Substitutions in a minibinder against an ArnR1-like protein

The target is the ArnR1-like winged helix-turn-helix domain-containing protein of Methanococcus voltae.

Target sequence: MNKSKIYKMISKEDFELLEDYTIFYKLLDDISYYKLLNNMYELDDYLSNSEISRYVLNNRLKTDMINTLLTLELINYKTHNKSIFSNKTSYKLSDFGKMVFEEYKKDKGYR

Starting binder, the first template: MSERLKRTLKKLNEVLRSFGYISEEQYRRLMRAIENEEMSSDELIDEGFSILFREQRRRAAAQ

Modelled complex:
Amino acid sequence: MNKSKIYKMISKEDFELLEDYTIFYKLLDDISYYKLLNNMYELDDYLSNSEISRYVLNNRLKTDMINTLLTLELINYKTHNKSIFSNKTSYKLSDFGKMVFEEYKKDKGYR
Amino acid sequence: MSERLKRTLKKLNEVLRSFGYISEEQYRRLMRAIENEEMSSDELIDEGFSILFREQRRRAAAQ
């Protein structure tokens, strides 16, 4: 479906959201962010901190990348309680992040 | 520039400041530029992400 048909199916408010998501194309042009988000997209499931480490060189950079994605609302987090005193956090693409990633792939011709 | 885009650019600027990638002076300059539209959205997007990627690559190389 080309972009003109998508615009016909989307309200004015949704159309403004599509314009806003192109700001994130600059982020996705970075290979580290692209690889992480593409893996989240393909799995369509939560990634633990250890699973995310495959896409980053160190824990500080991982922390900065995760916090950037959370603040920009491209990913969500979920806390898994192992006990009252033990938590684990995992991360998944948000619905907005999925939409942004899908449009990026269409516009850049990936697949 | 839409209010949603301003909010997103301000969030990016806040991230850069919290990581220590920009100084308080740079933070204030960029927040003013966003609010008063002193720079185009493309310029603000390019500057913000260029800082993000440069500093992250510098930090990765130092490890």
């Amino acid at each position: 479906m080309n972009k003109s048909k998508i615009y016909k199916m989307i309200s004015k408010e949704d159309f403004e959201l599509l314009e806003d998501y192109t700001i994130f194309y600059k982020l996705l042009d970075d290979i580290s962010y692209y690889k992480l988000l593409n893996n989240m997209y393909e799995l369509d499931d939560y990634l633990s901190n250890s699973e995310i480490s495959r896409y980053v060189l160190n824990n500080r950079l991982k922390t900065d990348m995760i916090n950037t994605l959370l603040t920009l609302e491209l990913i969500n987090y979920k806390t898994h309680n192992k006990s009252i005193f033990s938590n684990k956090t995992s991360y998944k693409l948000s619905d907005f992040g999925k939409m942004v990633f899908e449009e990026y792939k269409k516009d850049k011709g990936y697949r | 520039m839409s209010e949603r885009l301003k909010r997103t650019l301000k969030k990016l600027n806040e991230v850069l400041r919290s990581f220590g990638y920009i100084s308080e002076e740079q933070y204030r300059r960029l927040m003013r530029a966003i609010e008063n539209e002193e720079m185009s959205s493309d310029e603000l997007i390019d500057e913000g992400f260029s800082i993000l990627f440069r500093e992250q690559r510098r930090r990765a190389a130092a490890q």

All structures and outcomes here are computed predictions, not measurements.

Problem. In binder helix 1, Arg4 touches target Leu17 and salt-bridges Asp20; in helix 3, Ile45 touches target Ile23 and Lys26. Is predicted binding better after p.Arg4Asp/p.Ile45Leu?

Solution. No, it is worse, so the template stays. Asp4 sits near target Glu16, while Leu45 keeps only Ile23, which binder Leu9 and Phe49 lose. Charge repulsion and poorer packing may both contribute.

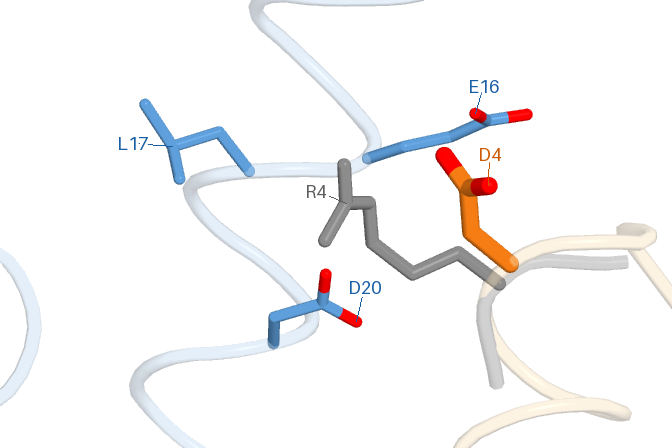
p.Arg4Asp near target Glu16, Leu17 and Asp20, with the old side chain gray, the new orange and target residues blue. Each close-up shows one of several predicted models, with close polar atoms joined by dashes; some don't hold up in repeat predictions, and the text doesn't count them.

Problem. Binder Leu52, in helix 3, grazes target Leu27, Tyr33 and Thr68. Does p.Leu52Pro gain or lose predicted affinity against the template?

Solution. It loses heavily and is dropped. No reliable complex emerges, probably because proline disrupts a helix carrying much of the interface.

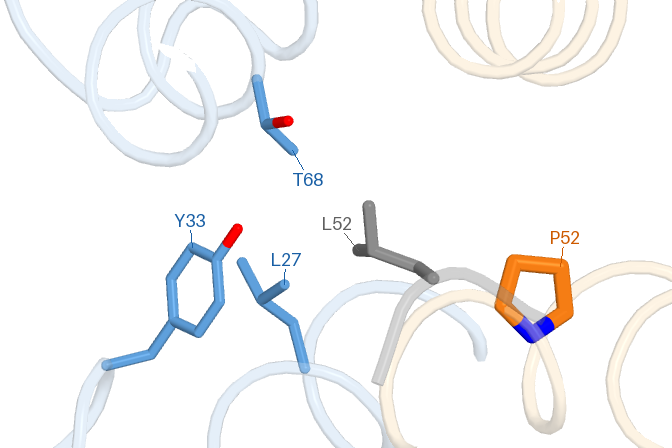
p.Leu52Pro near target Leu27, Tyr33 and Thr68.

Problem. Binder Arg4 still meets target Leu17 and Asp20. Is p.Arg4Lys predicted to bind more tightly than the template?

Solution. No, about as tightly, and it is not kept. Lysine loses Leu17 but preserves the positive charge and the Asp20 salt bridge.

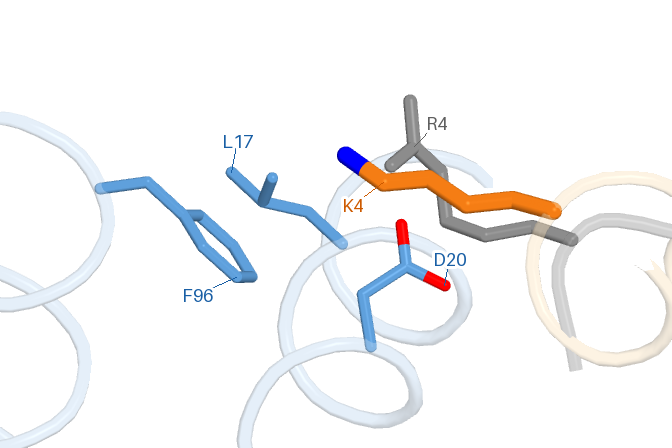
p.Arg4Lys near target Leu17, Asp20 and Phe96.

Problem. Binder Phe49, in helix 3, rests against target Ile23, Lys26 and Leu27. Claim: p.Phe49Asp and the template have similar predicted affinity. True or false?

Solution. False; the variant fares far worse and is discarded. Its placement becomes uncertain, plausibly because a short, charged side chain cannot cover this largely nonpolar patch.

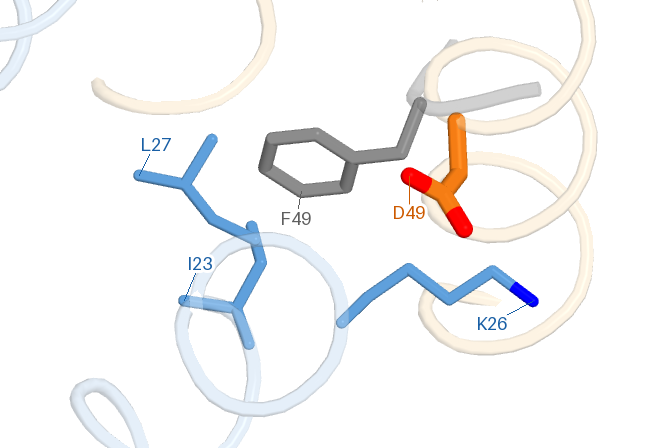
p.Phe49Asp overlaid on the template's pose, near target Ile23, Lys26 and Leu27.

Problem. Binder Leu5, in helix 1, contacts target Ile23. Should we expect p.Leu5Gln to boost binding?

Solution. Yes, a boost is predicted, and this becomes the template. Gln5 only brushes target Glu19, Asp20 and Ile23, while binder Arg4 loses Leu17 and Phe49 loses Ile23. The contacts do not explain the gain, though a polar residue may suit this acidic edge.

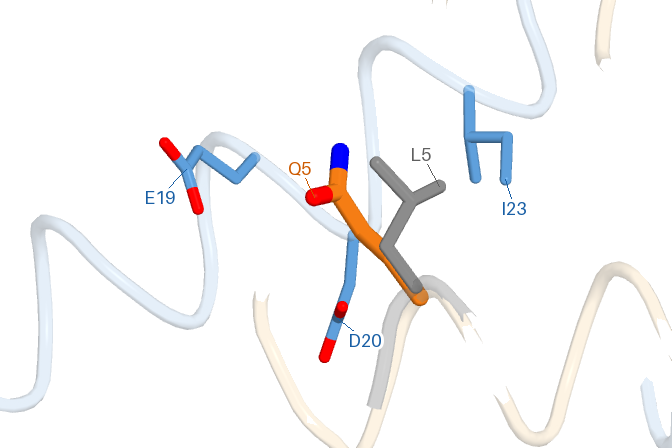
p.Leu5Gln near target Glu19, Asp20 and Ile23.

Problem. Binder Leu12, in helix 1, grazes target Leu72, Ile45 touches target Ile23 and Lys26, and Arg59, in helix 3, salt-bridges target Asp64. Could p.Leu12Trp/p.Ile45Thr/p.Arg59Asn cost the binder some grip?

Solution. Yes, the predicted grip loosens greatly, and the template stands. No dependable pose remains. Tryptophan's bulk, threonine's smaller nonpolar surface or the lost charge could each be responsible.

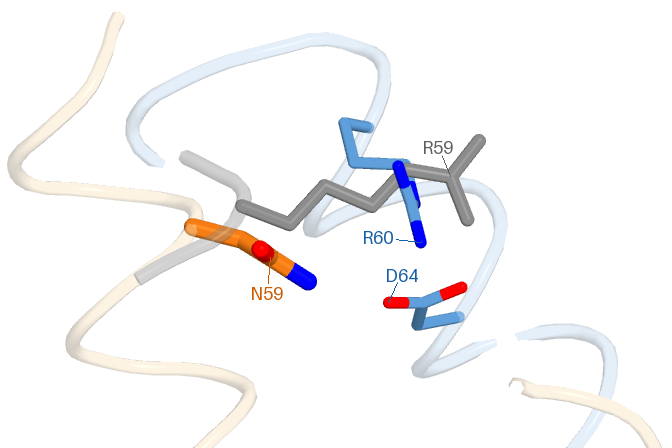
p.Arg59Asn near target Arg60 and Asp64.

Problem. Binder Val15, in helix 1, lies against target Thr68 and Thr71. Is modelled binding better after p.Val15Leu?

Solution. No, it is essentially unchanged, so valine stays. Leucine meets the same threonines, and its extra carbon apparently adds little.

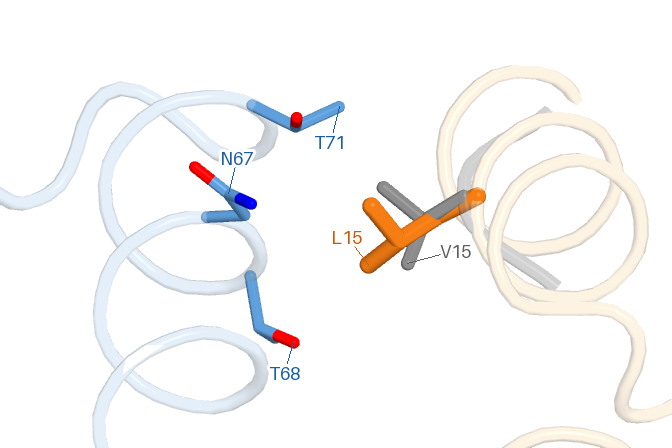
p.Val15Leu near target Asn67, Thr68 and Thr71.

Problem. Along binder helix 1, Arg4 pairs with target Asp20, Val15 touches target Thr68 and Thr71, and Phe19 touches target Asp64 and Asn67. Does p.Arg4Phe/p.Val15Leu/p.Phe19Met gain or lose predicted affinity?

Solution. It gains, and all three substitutions enter the template. Phe4 packs against target Asp20, Phe24 and Phe96, Leu15 keeps both threonines, and Met19 keeps Asp64. New hydrogen bonds join binder Ser2 to target Asp20 and binder Gln56 to target Thr68. Aromatic packing may help, but this step cannot apportion credit.

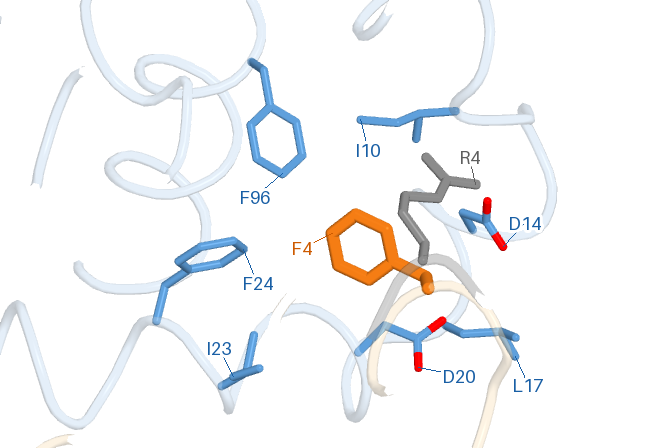
p.Arg4Phe near target Asp20, Phe24 and Phe96.

Problem. Binder Leu52 now touches target Thr68. Gln56, also in helix 3, hydrogen-bonds to target Tyr33 and Thr68 and contacts Leu61 and Asp64. The binder's terminal Gln63 grazes target Asn58 and Arg60. Is p.Leu52Asn/p.Gln56Ile/p.Gln63Lys predicted to bind more tightly?

Solution. No, far less tightly, and it is set aside. No trustworthy arrangement is found. Isoleucine cannot make glutamine's side-chain hydrogen bonds and asparagine is a poor helix former, but neither is tested alone.

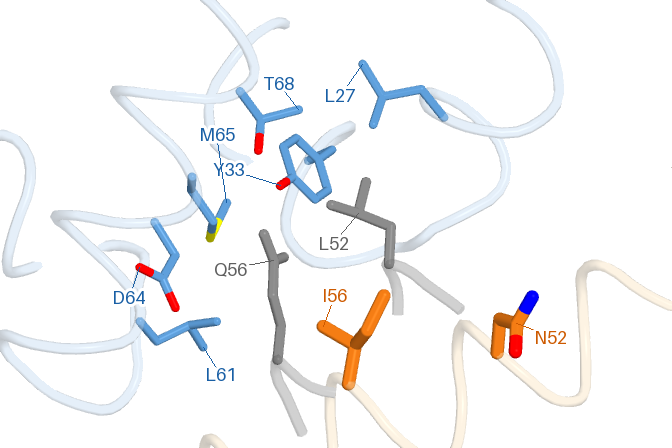
p.Gln56Ile and p.Leu52Asn overlaid on the template's pose, near target Tyr33, Leu61, Asp64 and Thr68.

Problem. Binder Ser2, in the opening loop, hydrogen-bonds to target Asp20. Phe49 covers target Ile23, Lys26, Leu27 and Leu72, while its helix neighbour Phe53 covers Lys26, Leu27, Asp30 and Tyr33. Claim: p.Ser2Val/p.Phe49Glu/p.Phe53Tyr leaves predicted binding about equal. True or false?

Solution. False; it is much worse, with no credible pose, and is dropped. Glu49 is a likely suspect, since aspartate there was damaging alone, but the other substitutions may contribute.

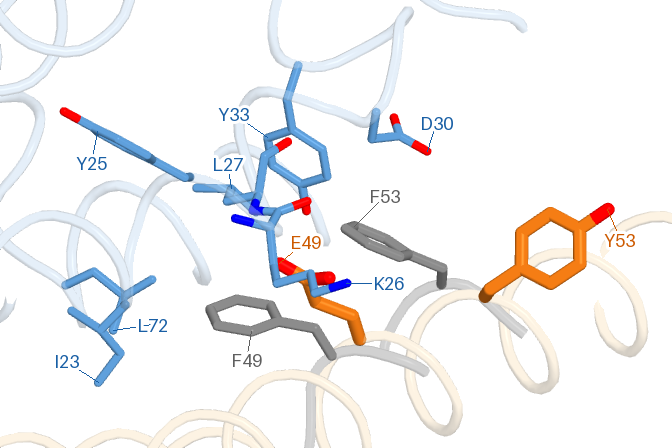
p.Phe49Glu and p.Phe53Tyr overlaid on the template's pose, near target Ile23, Lys26, Leu27 and Tyr33.

Problem. Binder Phe4 contacts target Asp20, Phe24 and Phe96. Should we expect p.Phe4Val to boost binding?

Solution. No, expect little change; Phe4 stays. Valine keeps only Asp20, while binder Phe49 loses target Leu72 and Gln56 loses Leu61. The aromatic packing therefore seems dispensable, and a doubtful explanation for the earlier gain.

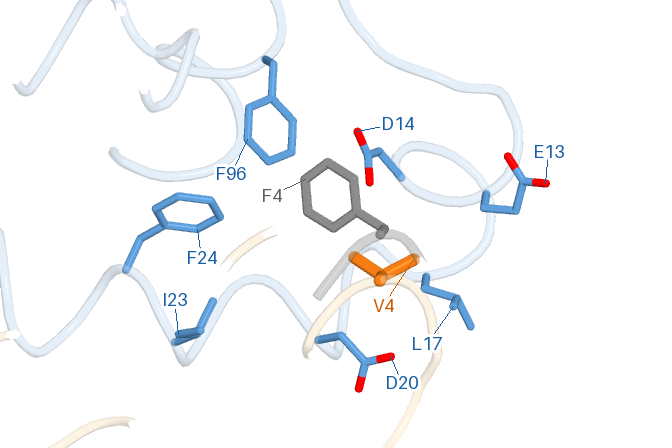
p.Phe4Val near target Asp20, Phe24 and Phe96.

Problem. Binder Gln5 now leans on target Asp20. Could p.Gln5Arg weaken the grip?

Solution. No, the modelled grip stays about as before, and Gln5 is retained. Arginine adds a salt bridge to target Asp20 and a hydrogen bond to Thr22, perhaps offset by the cost of ordering and dehydrating its long side chain.

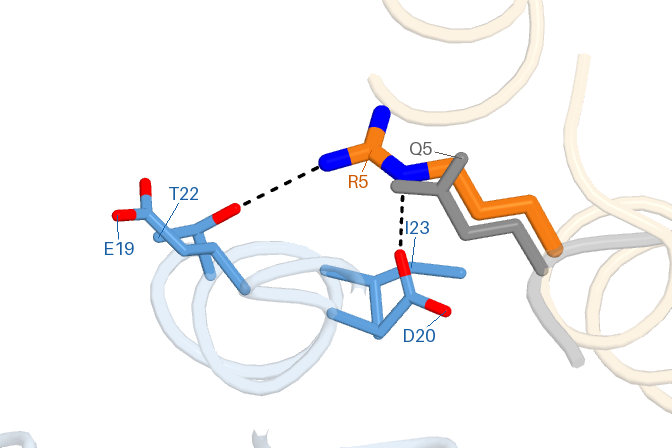
p.Gln5Arg near target Asp20 and Thr22.

Problem. Binder Phe4 meets target Asp20, Phe24 and Phe96, and Leu9, also in helix 1, meets target Ile23. Is predicted binding better after p.Phe4Leu/p.Leu9His?

Solution. No, it is far worse, and the template holds. Leu4 shifts to target Asp14 and Leu18, while His9 keeps Ile23. Binder Lys11 gains a hydrogen bond to target Thr71's backbone, but the Ser2 and Gln56 bonds to target Asp20 and Thr68 vanish, and binder Asp42 nears the like-charged Asp20. Since position 4 tolerates valine, the more polar His9 may be unsettling the fit.

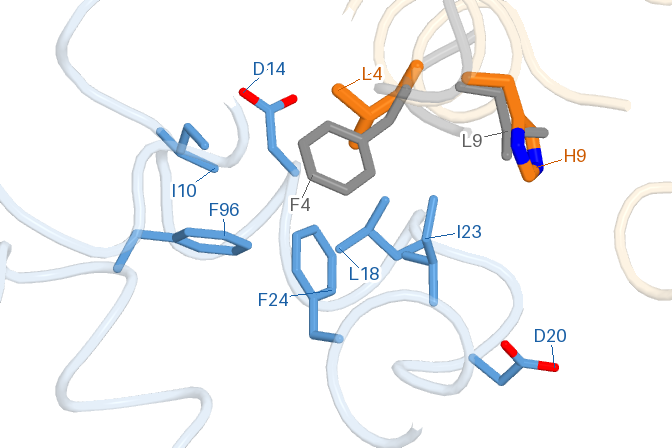
p.Phe4Leu and p.Leu9His near target Asp14, Leu18, Asp20 and Ile23.

Problem. Binder Leu9 touches target Ile23, Gln56 bonds to target Tyr33 and Thr68, and the backbone of Ala60, late in helix 3, bonds to target Asn58. Does p.Leu9Asp/p.Gln56Ile/p.Ala60Thr gain or lose predicted affinity?

Solution. It loses sharply, cannot be placed reliably and is discarded. A charge beside target Ile23 and the loss of Gln56's amide are plausible causes, though neither is isolated.

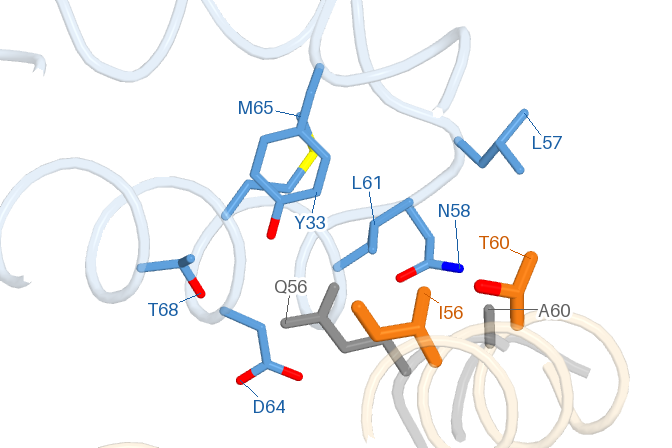
p.Gln56Ile and p.Ala60Thr near target Tyr33, Asn58 and Thr68.

Problem. Binder Glu14, in helix 1, has no lasting target contact, and Arg57, in helix 3, salt-bridges target Asp30. Is p.Glu14Arg/p.Arg57Tyr predicted to bind more tightly?

Solution. Yes, and both substitutions join the template. Tyr57 hydrogen-bonds to target Asp30 and Ser32 and packs against Asp30 and Leu61, which binder Gln56 releases. Tyrosine's ring and hydroxyl seem suited to this mixed surface. Arg14 forms no lasting contact either, but could act through charge or helix stability.

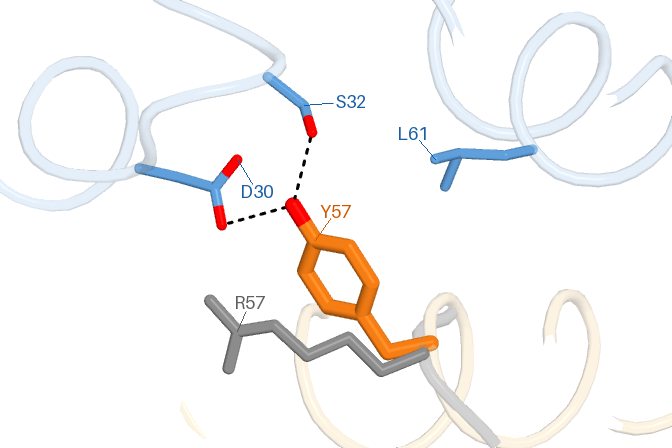
p.Arg57Tyr near target Asp30, Ser32 and Leu61.

Problem. Binder Gln56 hydrogen-bonds to target Tyr33, Thr68 and Asp64's backbone, Ala60's backbone bonds to target Asn58, and Gln63 touches target Asn58 and Arg60. Claim: p.Gln56His/p.Ala60Gln/p.Gln63Tyr matches the template's predicted binding. True or false?

Solution. False; it is worse and is not kept. His56 packs against target Tyr33, Leu61 and Asp64 but bonds only to Tyr33. Gln60 merely skims target Leu57 and Leu61, Tyr63 makes no lasting contact, and binder Tyr57 loses target Ser32. The missing hydrogen bonds probably outweigh new packing of binder Leu15 on target Asn67 and Phe49 on Ile23.

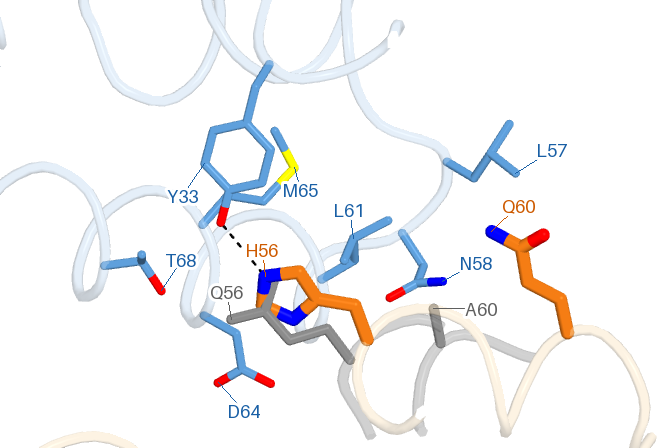
p.Gln56His and p.Ala60Gln near target Tyr33, Asn58, Leu61 and Thr68.

The best design carries p.Arg4Phe/p.Leu5Gln/p.Glu14Arg/p.Val15Leu/p.Phe19Met/p.Arg57Tyr. It has a confidently modelled interface and far better predicted binding than the starting binder.

Its sequence: MSEFQKRTLKKLNRLLRSMGYISEEQYRRLMRAIENEEMSSDELIDEGFSILFREQYRRAAAQ

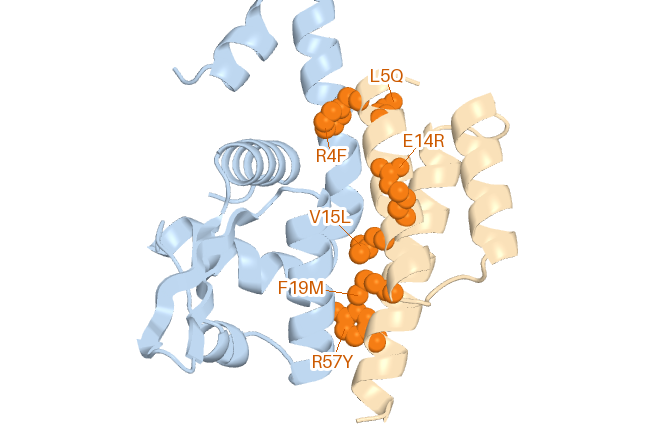
The final complex, with the target pale blue, the binder pale orange and side chains that differ from the start as orange spheres.

The predictions favor nonpolar binder residues over target Ile23, Lys26, Leu27 and Tyr33: Leu9, Ile45, Phe53 and especially Phe49. Beside these, they favor hydrogen-bonding side chains, with Gln56 reaching target Tyr33, Asp64 and Thr68, and Tyr57 reaching target Asp30 and Ser32. Apart from Phe49, these preferences rest on combined substitutions. Binder Lys11 and Asp46 supply salt bridges to target Glu73 and Lys26, though neither is varied.

The edge is more permissive: position 5 prefers glutamine or arginine to leucine, position 4 accepts arginine, lysine, phenylalanine or valine, and position 15 takes valine or leucine. The predictions argue against proline at 52 and acids at 49 and, less certainly, against polar residues at 9, aspartate at 4 and replacing Gln56.